# Mutating a nanobody against a putative Se/S carrier domain

The target is a putative Se/S carrier protein-like domain-containing protein from Denitrobacterium detoxificans, possibly a single domain of it.

Target sequence: MRLFSGKTETALVVAFDSTASAFAFSDAAGPAGIEGRLVPTPRSLSAGCGMAWRGAPASRESVESLLAAEGIDDARIALLQLK

Starting binder, a 126-residue nanobody: DVQLVESGGGLVQAGGSLRVSCAASGRTSSIYAMGWFRQAPGKEREFVAAIIWSSGTTYYADSVKGRFTISRDSAKNTVYLQMNSLKPEDTAVYYCAAFVLTGSNKKSGRRYEDYWGQGTQVTVSS

Predicted starting complex, target first:
């Protein structure tokens, strides 16, 4: 018997137009101390490449700064309820 | 231009292992990352694994993590996907991809071009 049901949580999601941008961001995020992972793009985002990055909502400013520093201009940031 | 040639696909029983490889030729000095995608009949192409060429950092889809290992031989411009503990659900055409950085102009941001191989069939029987 399960003691807990699955629940959603608020996540910071970055969607990208290109797969390469998703990898470039994720590769830069680790050394920058920004915790997160690549995930399939949530259905609520109509982003182009099918790959997105998921992290904590508190990371928003750090994520924005890293995108700018890396010259990644094909990203969109959203706060979403995800499982 | 980058040309990609996959090899190593085939038929294998569930629980078995298979290794596919992809050799890149042409303008390979600009390759930022290489990876594997797969497409099963009636499904959209989905990400499997990728490796960043300069750092060696790897990424995996959740469905294959712990079972598949991507690796590279940078001298040969070749990427490998070792697939262990194969399941019937892994049956698909596996496509190699190379992601090439074509722009460094900060005004227009980073630019990437995607190159794809012809695919290699992997079939896992129960």
């Amino acid at each position: 018997m399960r003691l807990f049901s699955g629940k959603t949580e608020t996540a910071l999601v970055v969607a990208f137009d290109s797969t390469a941008s998703a990898f470039a961001f994720s590769d830069a995020a680790g050394p920058a101390g920004i915790e997160g992972r690549l995930v399939p793009t949530p259905r609520s985002l109509s982003a182009g490449c099918g790959m997105a990055w998921r992290g904590a909502p508190a990371s928003r400013e750090s994520v924005e700064s890293l995108l700018a520093a890396e010259g990644i201009d094909d990203a969109r940031i959203a706060l979403l309820q995800l499982k | 231009d980058v040309q990609l040639v996959e090899s190593g696909g085939g038929l294998v029983q569930a629980g078995g292992s298979l290794r596919v490889s992809c050799a890149a030729s042409g303008r390979t000095s600009s390759i930022y990352a290489m990876g594997w995608f797969r497409q099963a009949p009636g499904k959209e192409r989905e990400f499997v694994a990728a490796i960043i060429w300069s750092s060696g950092t790897t990424y995996y889809a959740d469905s294959v993590k712990g079972r598949f290992t991507i690796s590279r031989d940078s001298a040969k411009n070749t990427v490998y996907l070792q697939m262990n503990s194969l399941k019937p659900e892994d049956t698909a055409v596996y496509y190699c991809a190379a992601f090439v950085l074509t722009g460094s102009n900060k005004k227009s941001g980073r630019r990437y071009e995607d190159y794809w191989g012809q695919g290699t069939q992997v079939t896992v029987s129960s």

The target site comprises the helical residues Thr19, Ala20, Phe23, Ala24, Ser26, Asp27, Pro31, Ala69 and Glu70, the strand residues Arg37, Leu38 and Met51, and Gly71 in a loop. Numbering runs sequentially along each chain rather than by an antibody scheme.

Every structure here is a prediction, and every binding outcome is inferred from those predictions without measurement. Each variant is built on the running best and compared with it. That is initially the starting nanobody, which cannot be placed on the target with confidence.

## 1. p.Phe99Val

The CDR3 mutation p.Phe99Val is expected to reduce affinity. It trades an aromatic ring for a small branched side chain. Neither version has a reliable pose, so contacts cannot explain the result, and the starting design stays.

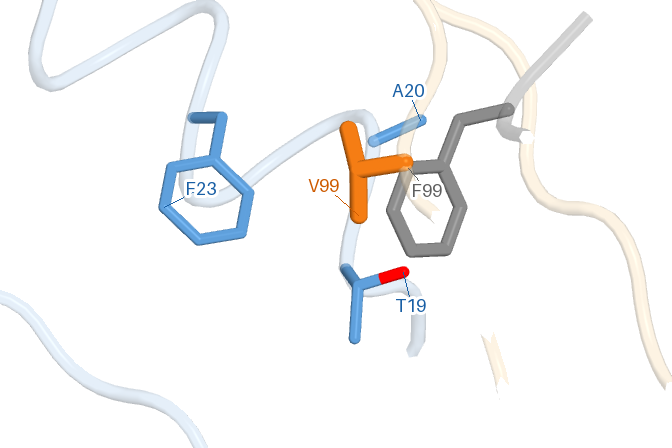
Close-up of p.Phe99Val with target Thr19, Ala20 and Phe23, showing the old side chain in gray, the new one in orange and target residues in blue. Each close-up shows one of several predicted models, with close polar atoms joined by dashes; the discussion ignores those that don't recur across predictions.

## 2. p.Tyr112Val

Also in CDR3, p.Tyr112Val is expected to lower affinity. Valine offers much less surface than tyrosine, but the placement is uncertain both before and after, so no particular contact can be blamed. The mutation is dropped.

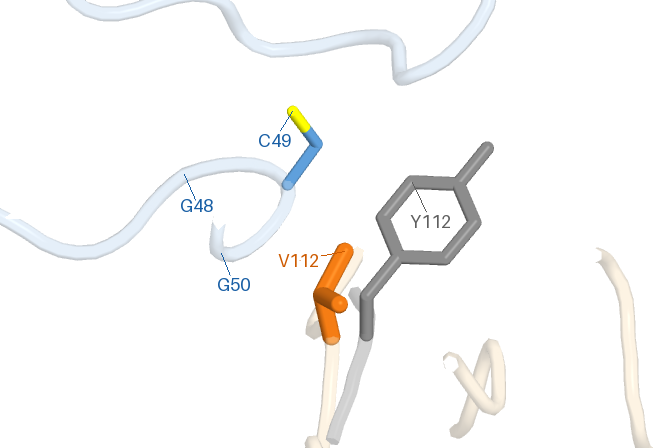
p.Tyr112Val with target Gly48, Cys49 and Gly50, the old binder overlaid on the new pose.

## 3. p.Ala33Val and p.Ser55Arg

Together, p.Ala33Val in CDR1 and p.Ser55Arg in CDR2 are expected to enhance affinity greatly. A credible pose now emerges. Binder Val33 rests against target Phe23, and binder Arg55 forms a salt bridge with target Asp27.

Both pairings make chemical sense: a hydrophobic side chain meets an aromatic ring, and a positive charge meets a carboxylate. Their separate shares of the gain are unknown. This variant becomes the running best.

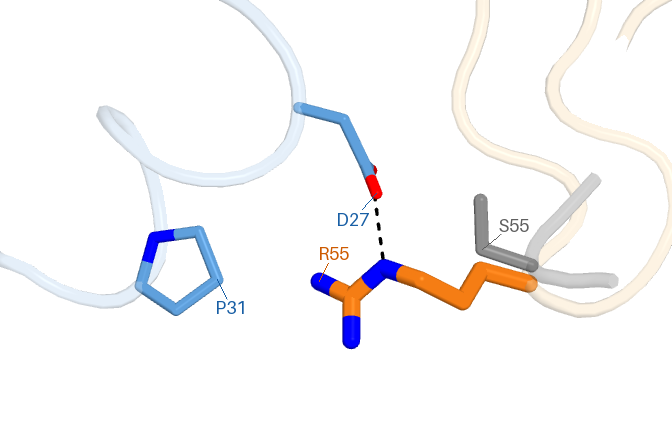
p.Ser55Arg with target Asp27 and Pro31.

## 4. p.Thr57Leu and p.Phe99Leu

A large loss of affinity is expected from combining p.Thr57Leu in CDR2 with p.Phe99Leu in CDR3. In the running best, binder Thr57 grazes target Asp27, while binder Phe99 lies across target Thr19, Ala20 and Phe23. With both leucines, the pose is no longer dependable. Losing the ring's broad contact is a plausible cause, though either mutation could be responsible. Neither is kept.

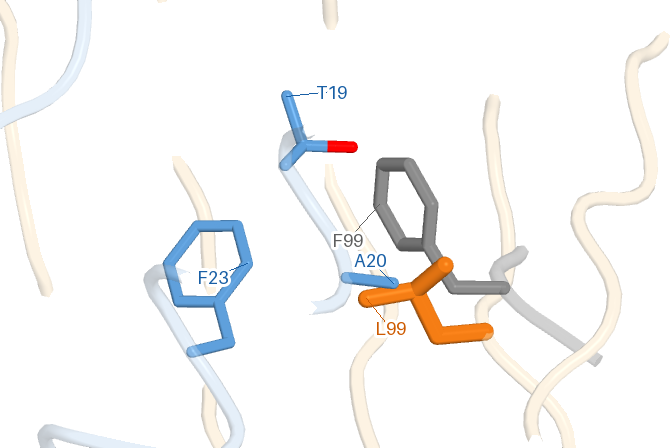
p.Phe99Leu with target Thr19, Ala20 and Phe23.

## 5. p.Phe99Ile

On its own, p.Phe99Ile is expected to reduce affinity. Binder Ile99 still reaches target Thr19, Ala20 and Phe23, just as the phenylalanine does. The partners are unchanged, so the difference may lie in fit: a flat ring could cover this helical surface better than a branched chain. Phe99 stays.

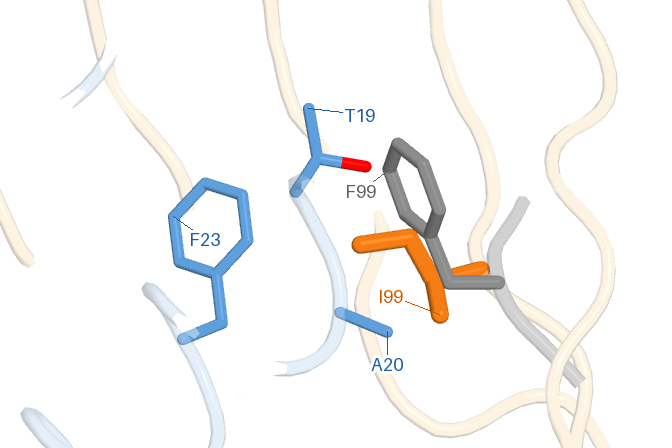
p.Phe99Ile with target Thr19, Ala20 and Phe23.

## 6. p.Tyr59Phe

The CDR2 mutation p.Tyr59Phe is expected to enhance affinity. Binder Tyr59 hydrogen-bonds to the backbone of target Ser26 and Asp27 and leans on Ser26 and Leu38. Phenylalanine gives up the hydrogen bonding, keeps the other contacts and also settles against target Asp27.

A hydroxyl must shed water to enter an interface, and its bonds here may not repay that cost. Phe59 joins the running best.

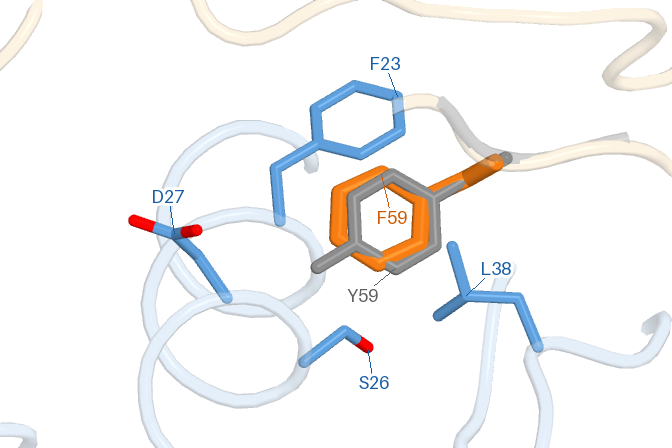
p.Tyr59Phe with target Phe23, Ser26, Asp27 and Leu38.

## 7. p.Ser108Thr

With p.Ser108Thr in CDR3, affinity is expected to stay about the same. Serine and threonine each only brush target Asp73, so the added methyl group appears to have little to engage. The running best keeps Ser108.

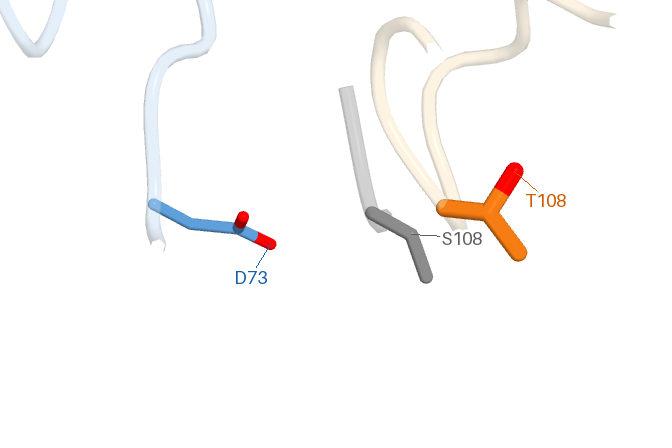
p.Ser108Thr with target Asp73.

## 8. p.Ile52Trp

In CDR2, p.Ile52Trp is expected to reduce affinity sharply. Binder Ile52 sits against target Asp27, whereas tryptophan contacts target Phe23 and Leu38. Elsewhere in the binder, Phe37 leaves target Phe23, and Arg55 and Thr57 lose, respectively, their close packing and hydrogen bond with target Asp27.

The bulky indole seems to find hydrophobic partners at its neighbours' expense. Ile52 is retained.

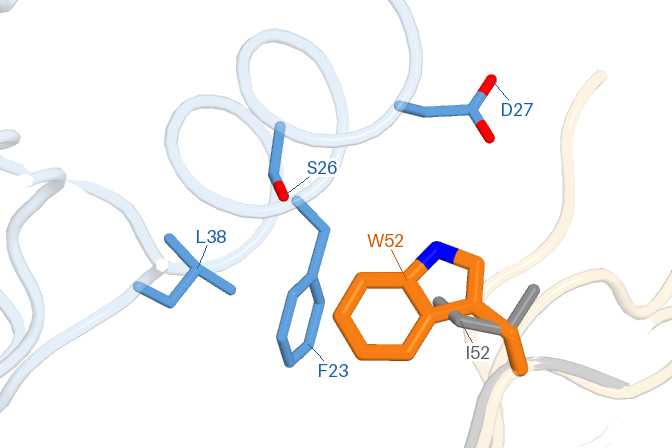
p.Ile52Trp with target Phe23, Ser26, Asp27 and Leu38, the old binder overlaid on the new pose.

## 9. p.Arg55Leu

Affinity is expected to fall steeply with p.Arg55Leu. Binder Arg55 both lies against target Asp27 and forms a salt bridge with it, while leucine only just reaches it. Binder Thr57 also loses its hydrogen bond to that aspartate, and a new contact between binder Phe59 and target Phe23 does not compensate. The result suggests that the positive charge matters, and Arg55 stays.

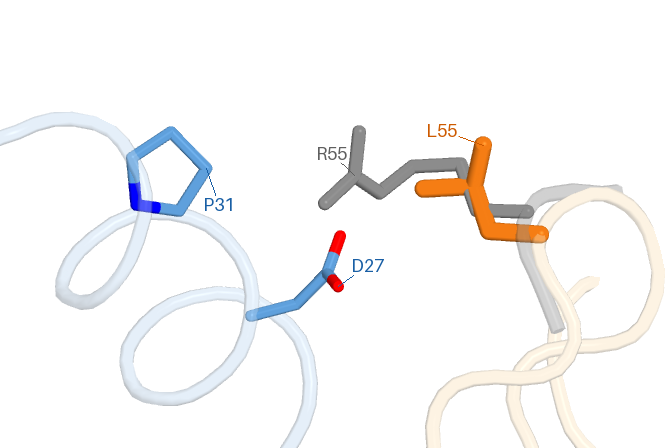
p.Arg55Leu with target Asp27 and Pro31.

## 10. p.Val33Ile and p.Tyr112His

The pair p.Val33Ile and p.Tyr112His is expected to reduce affinity substantially. Each position keeps its partner, target Phe23 for binder residue 33 and target Ala20 for binder residue 112. Binder Phe59 gains contact with target Phe23, but binder Phe37 and Phe99 part from target Thr19 and Ala20, respectively.

A larger residue at 33 or a more polar ring at 112 could unsettle the packing, and this variant cannot distinguish them. Both are discarded.

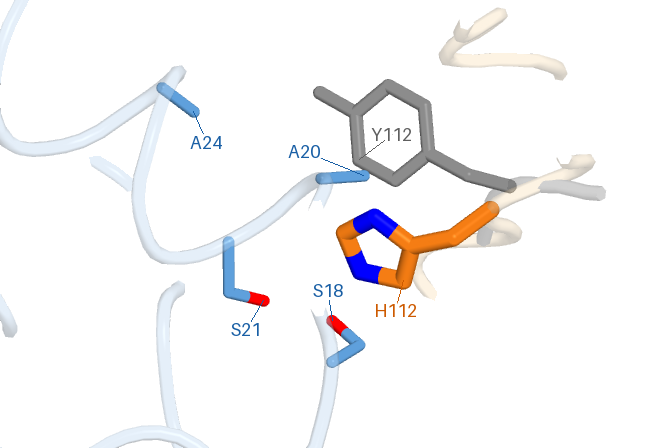
p.Tyr112His with target Ser18, Ala20, Ser21 and Ala24.

## 11. p.Tyr112Met

Lower affinity is expected for p.Tyr112Met. Methionine preserves the contact with target Ala20, but binder Phe99 loses its own contact with that alanine. A rigid ring at 112 may support the surrounding packing better than a flexible chain does. The running best is unchanged.

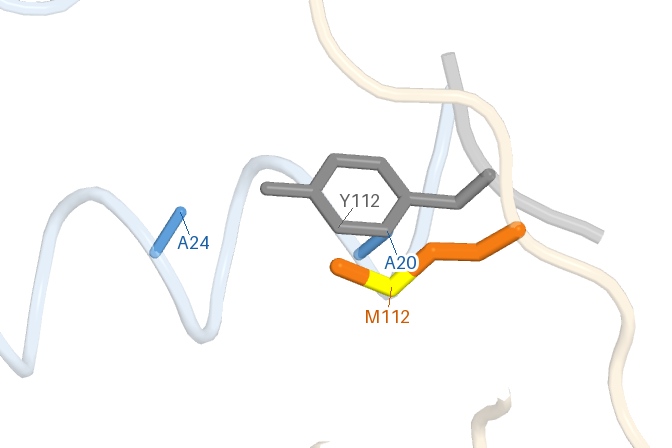
p.Tyr112Met with target Ala20 and Ala24.

## 12. p.Ile52Tyr

The mutation p.Ile52Tyr is expected to reduce affinity by a wide margin. Where isoleucine meets only target Asp27, tyrosine lies against both Phe23 and Asp27 and hydrogen-bonds to their backbone. Binder Tyr32 gains a hydrogen bond to target Asp27, and binder Tyr112 reaches target Ser21.

However, the binder's framework residue Phe37 comes away from target Thr19, Phe23 and Met51. As with tryptophan, a large ring at 52 appears to displace more valuable packing. The mutation is not kept.

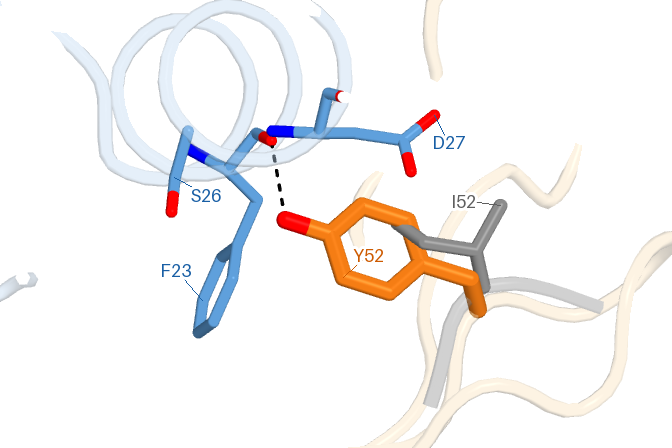
p.Ile52Tyr with target Phe23, Ser26 and Asp27.

## 13. p.Ser104Gly and p.Arg111Lys

Made together in CDR3, p.Ser104Gly and p.Arg111Lys are expected to enhance affinity. Binder residue 104 has no lasting target contact in either form, and residue 111 loses its faint contact with target Asp73. The gain appears at binder Lys106, which now lies against target Glu70 and forms a salt bridge with it.

The effect is probably indirect, with the altered loop presenting Lys106 more favorably. Neither mutation can be credited alone, and both are carried forward.

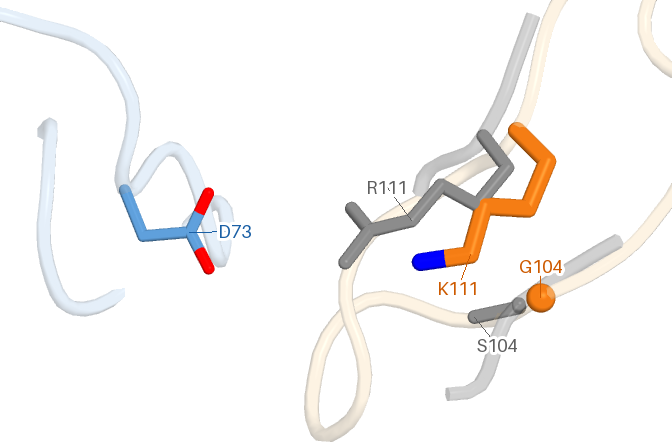
p.Arg111Lys and p.Ser104Gly with target Asp73.

## 14. p.Phe59Tyr

The reversion p.Phe59Tyr is expected to reduce affinity. The hydroxyl again bonds to the backbone of target Ser26 and Asp27, while binder residues 59 and 55 both lose close packing with Asp27. This agrees with variant 6, where the plain ring is also favored despite its lack of hydrogen bonds. Phe59 remains.

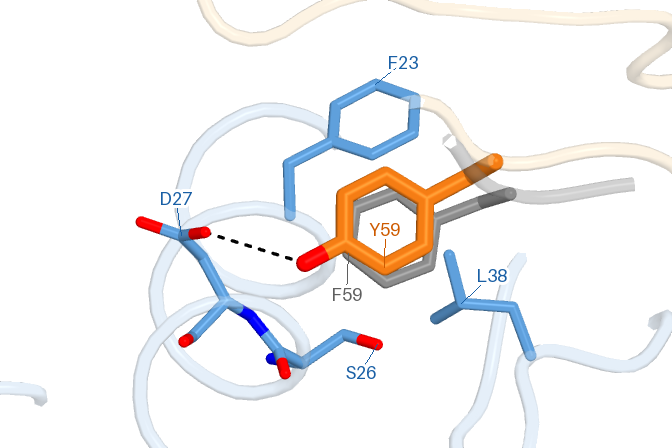
p.Phe59Tyr with target Phe23, Ser26, Asp27 and Leu38.

## 15. p.Tyr112Phe

Affinity is expected to rise with p.Tyr112Phe. Both rings rest on target Ala20. Around target Asp27, binder Tyr32 gains a hydrogen bond, while binder Arg55 packs less closely but keeps its salt bridge.

Phenylalanine retains the large ring that valine and methionine lack and is less polar than tyrosine, which may suit the methyl group of an alanine. This variant becomes the running best.

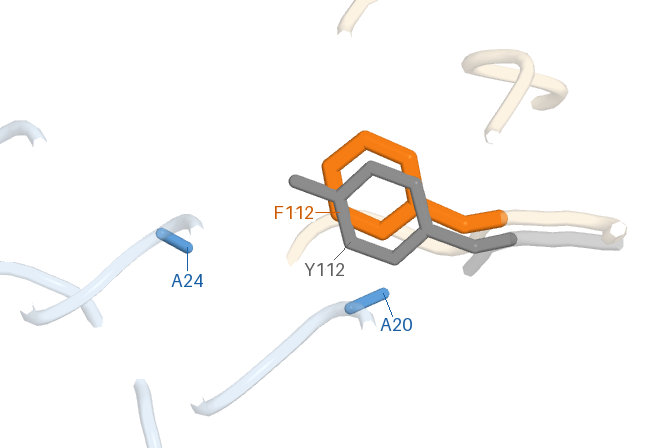
p.Tyr112Phe with target Ala20 and Ala24.

## 16. p.Arg55Lys

Little change in affinity is expected from p.Arg55Lys. Lysine maintains the salt bridge with target Asp27 and also nestles against it, while binder Phe59 loses contact with that residue. Set beside the leucine result, this suggests that position 55 needs a long, positively charged side chain of either kind. Arg55 is kept.

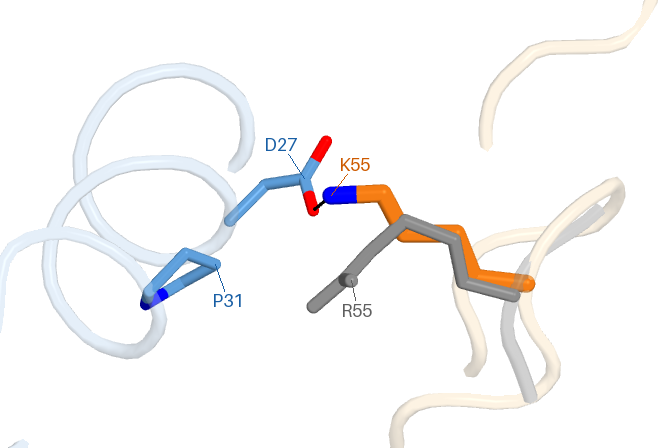
p.Arg55Lys with target Asp27 and Pro31.

## 17. p.Ala50Pro and p.Ile52Leu

In combination, the CDR2 mutations p.Ala50Pro and p.Ile52Leu are expected to reduce affinity markedly. Binder residue 50 adds target Thr19 to its contact with Phe23, and binder residue 52 adds target Phe23 to its contact with Asp27, but the pose moves.

Binder Tyr32 and Val33 now meet target Ala20, and binder Phe47 meets target Gly50. Meanwhile, binder Tyr32 loses its hydrogen bond to target Asp27, and binder Phe37 leaves target Phe23 and Met51. Proline's backbone constraint or leucine's different branching could drive the shift. Neither mutation is adopted.

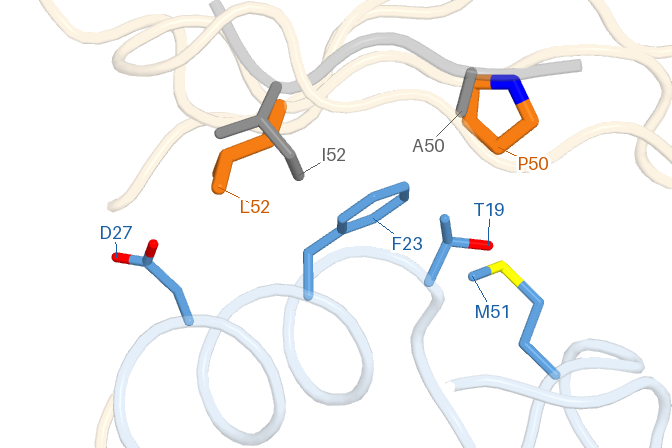
p.Ala50Pro and p.Ile52Leu with target Thr19, Phe23, Asp27 and Met51, the old binder overlaid on the new pose.

## 18. p.Lys106Arg

In CDR3, p.Lys106Arg is expected to leave affinity essentially unchanged. Arginine keeps the packing and salt bridge with target Glu70. The lysine's backbone hydrogen bond to the backbone of target Gly71 disappears, as does the contact between binder Phe59 and target Asp27. The conserved charge seems sufficient, and the running best retains Lys106.

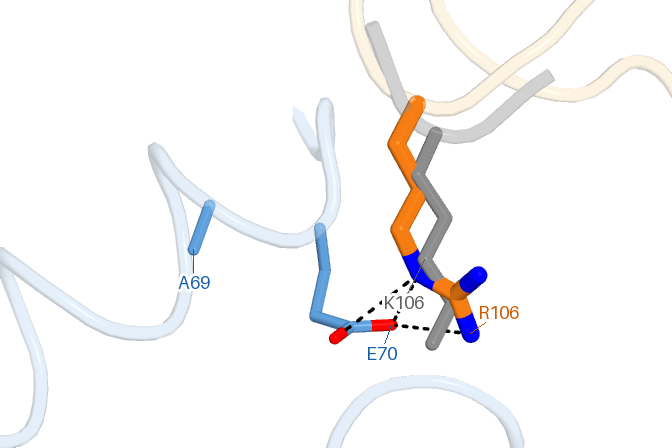
p.Lys106Arg with target Ala69 and Glu70.

## 19. p.Gly109Ser

The CDR3 mutation p.Gly109Ser is expected to reduce affinity. Binder Gly109 skims target Gly71, whereas serine makes no stable contact, and binder Lys106 loses its salt bridge with target Glu70. Glycine may permit a backbone shape that brings the lysine into place. Gly109 stays.

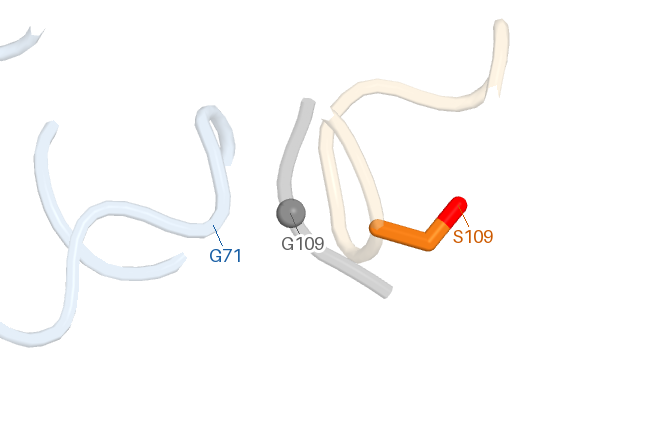
p.Gly109Ser with target Gly71.

## The best design and what the target favors

The best design is variant 15, which carries p.Ala33Val, p.Ser55Arg, p.Tyr59Phe, p.Ser104Gly, p.Arg111Lys and p.Tyr112Phe. Its interface is predicted with confidence, and its expected affinity is far above that of the start.

Final sequence: DVQLVESGGGLVQAGGSLRVSCAASGRTSSIYVMGWFRQAPGKEREFVAAIIWSRGTTFYADSVKGRFTISRDSAKNTVYLQMNSLKPEDTAVYYCAAFVLTGGNKKSGRKFEDYWGQGTQVTVSS

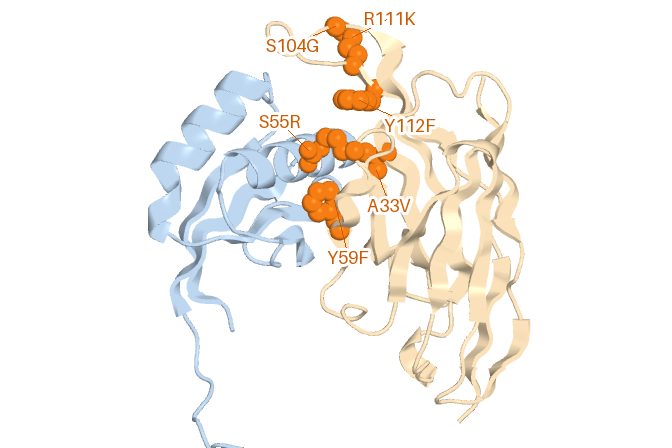
The whole final complex, with the target in pale blue, the binder in pale orange and side chains that differ from the start as orange spheres.

The predictions favor a hydrophobic core around target Phe23, formed by binder Val33, Phe37, Phe47, Ala50 and Phe99. The framework rings Phe37 and Phe47 also cover target Met51. Phenylalanine is preferred at binder position 99, over target Thr19 and Ala20; at 112, against target Ala20; and at 59, beside target Ser26, Asp27 and Leu38.

Around this core, the models favor complementary charges. Target Asp27 takes arginine or lysine at binder position 55, with Ile52 alongside and a hydrogen bond from Tyr32. Target Glu70 takes either basic residue at binder position 106 and also pairs with binder Arg110. Binder Asp62 forms a salt bridge with target Arg37, although binder Lys65 places a like charge nearby, and neither position is tested here.

The predictions disfavor large aromatics at binder position 52, an uncharged leucine at 55, non-aromatic replacements at 99 and 112, tyrosine's hydroxyl at 59 and 112, and serine in place of Gly109. They also argue against gaining local contacts at the cost of binder Phe37's packing, whose loss repeatedly accompanies large drops in expected affinity.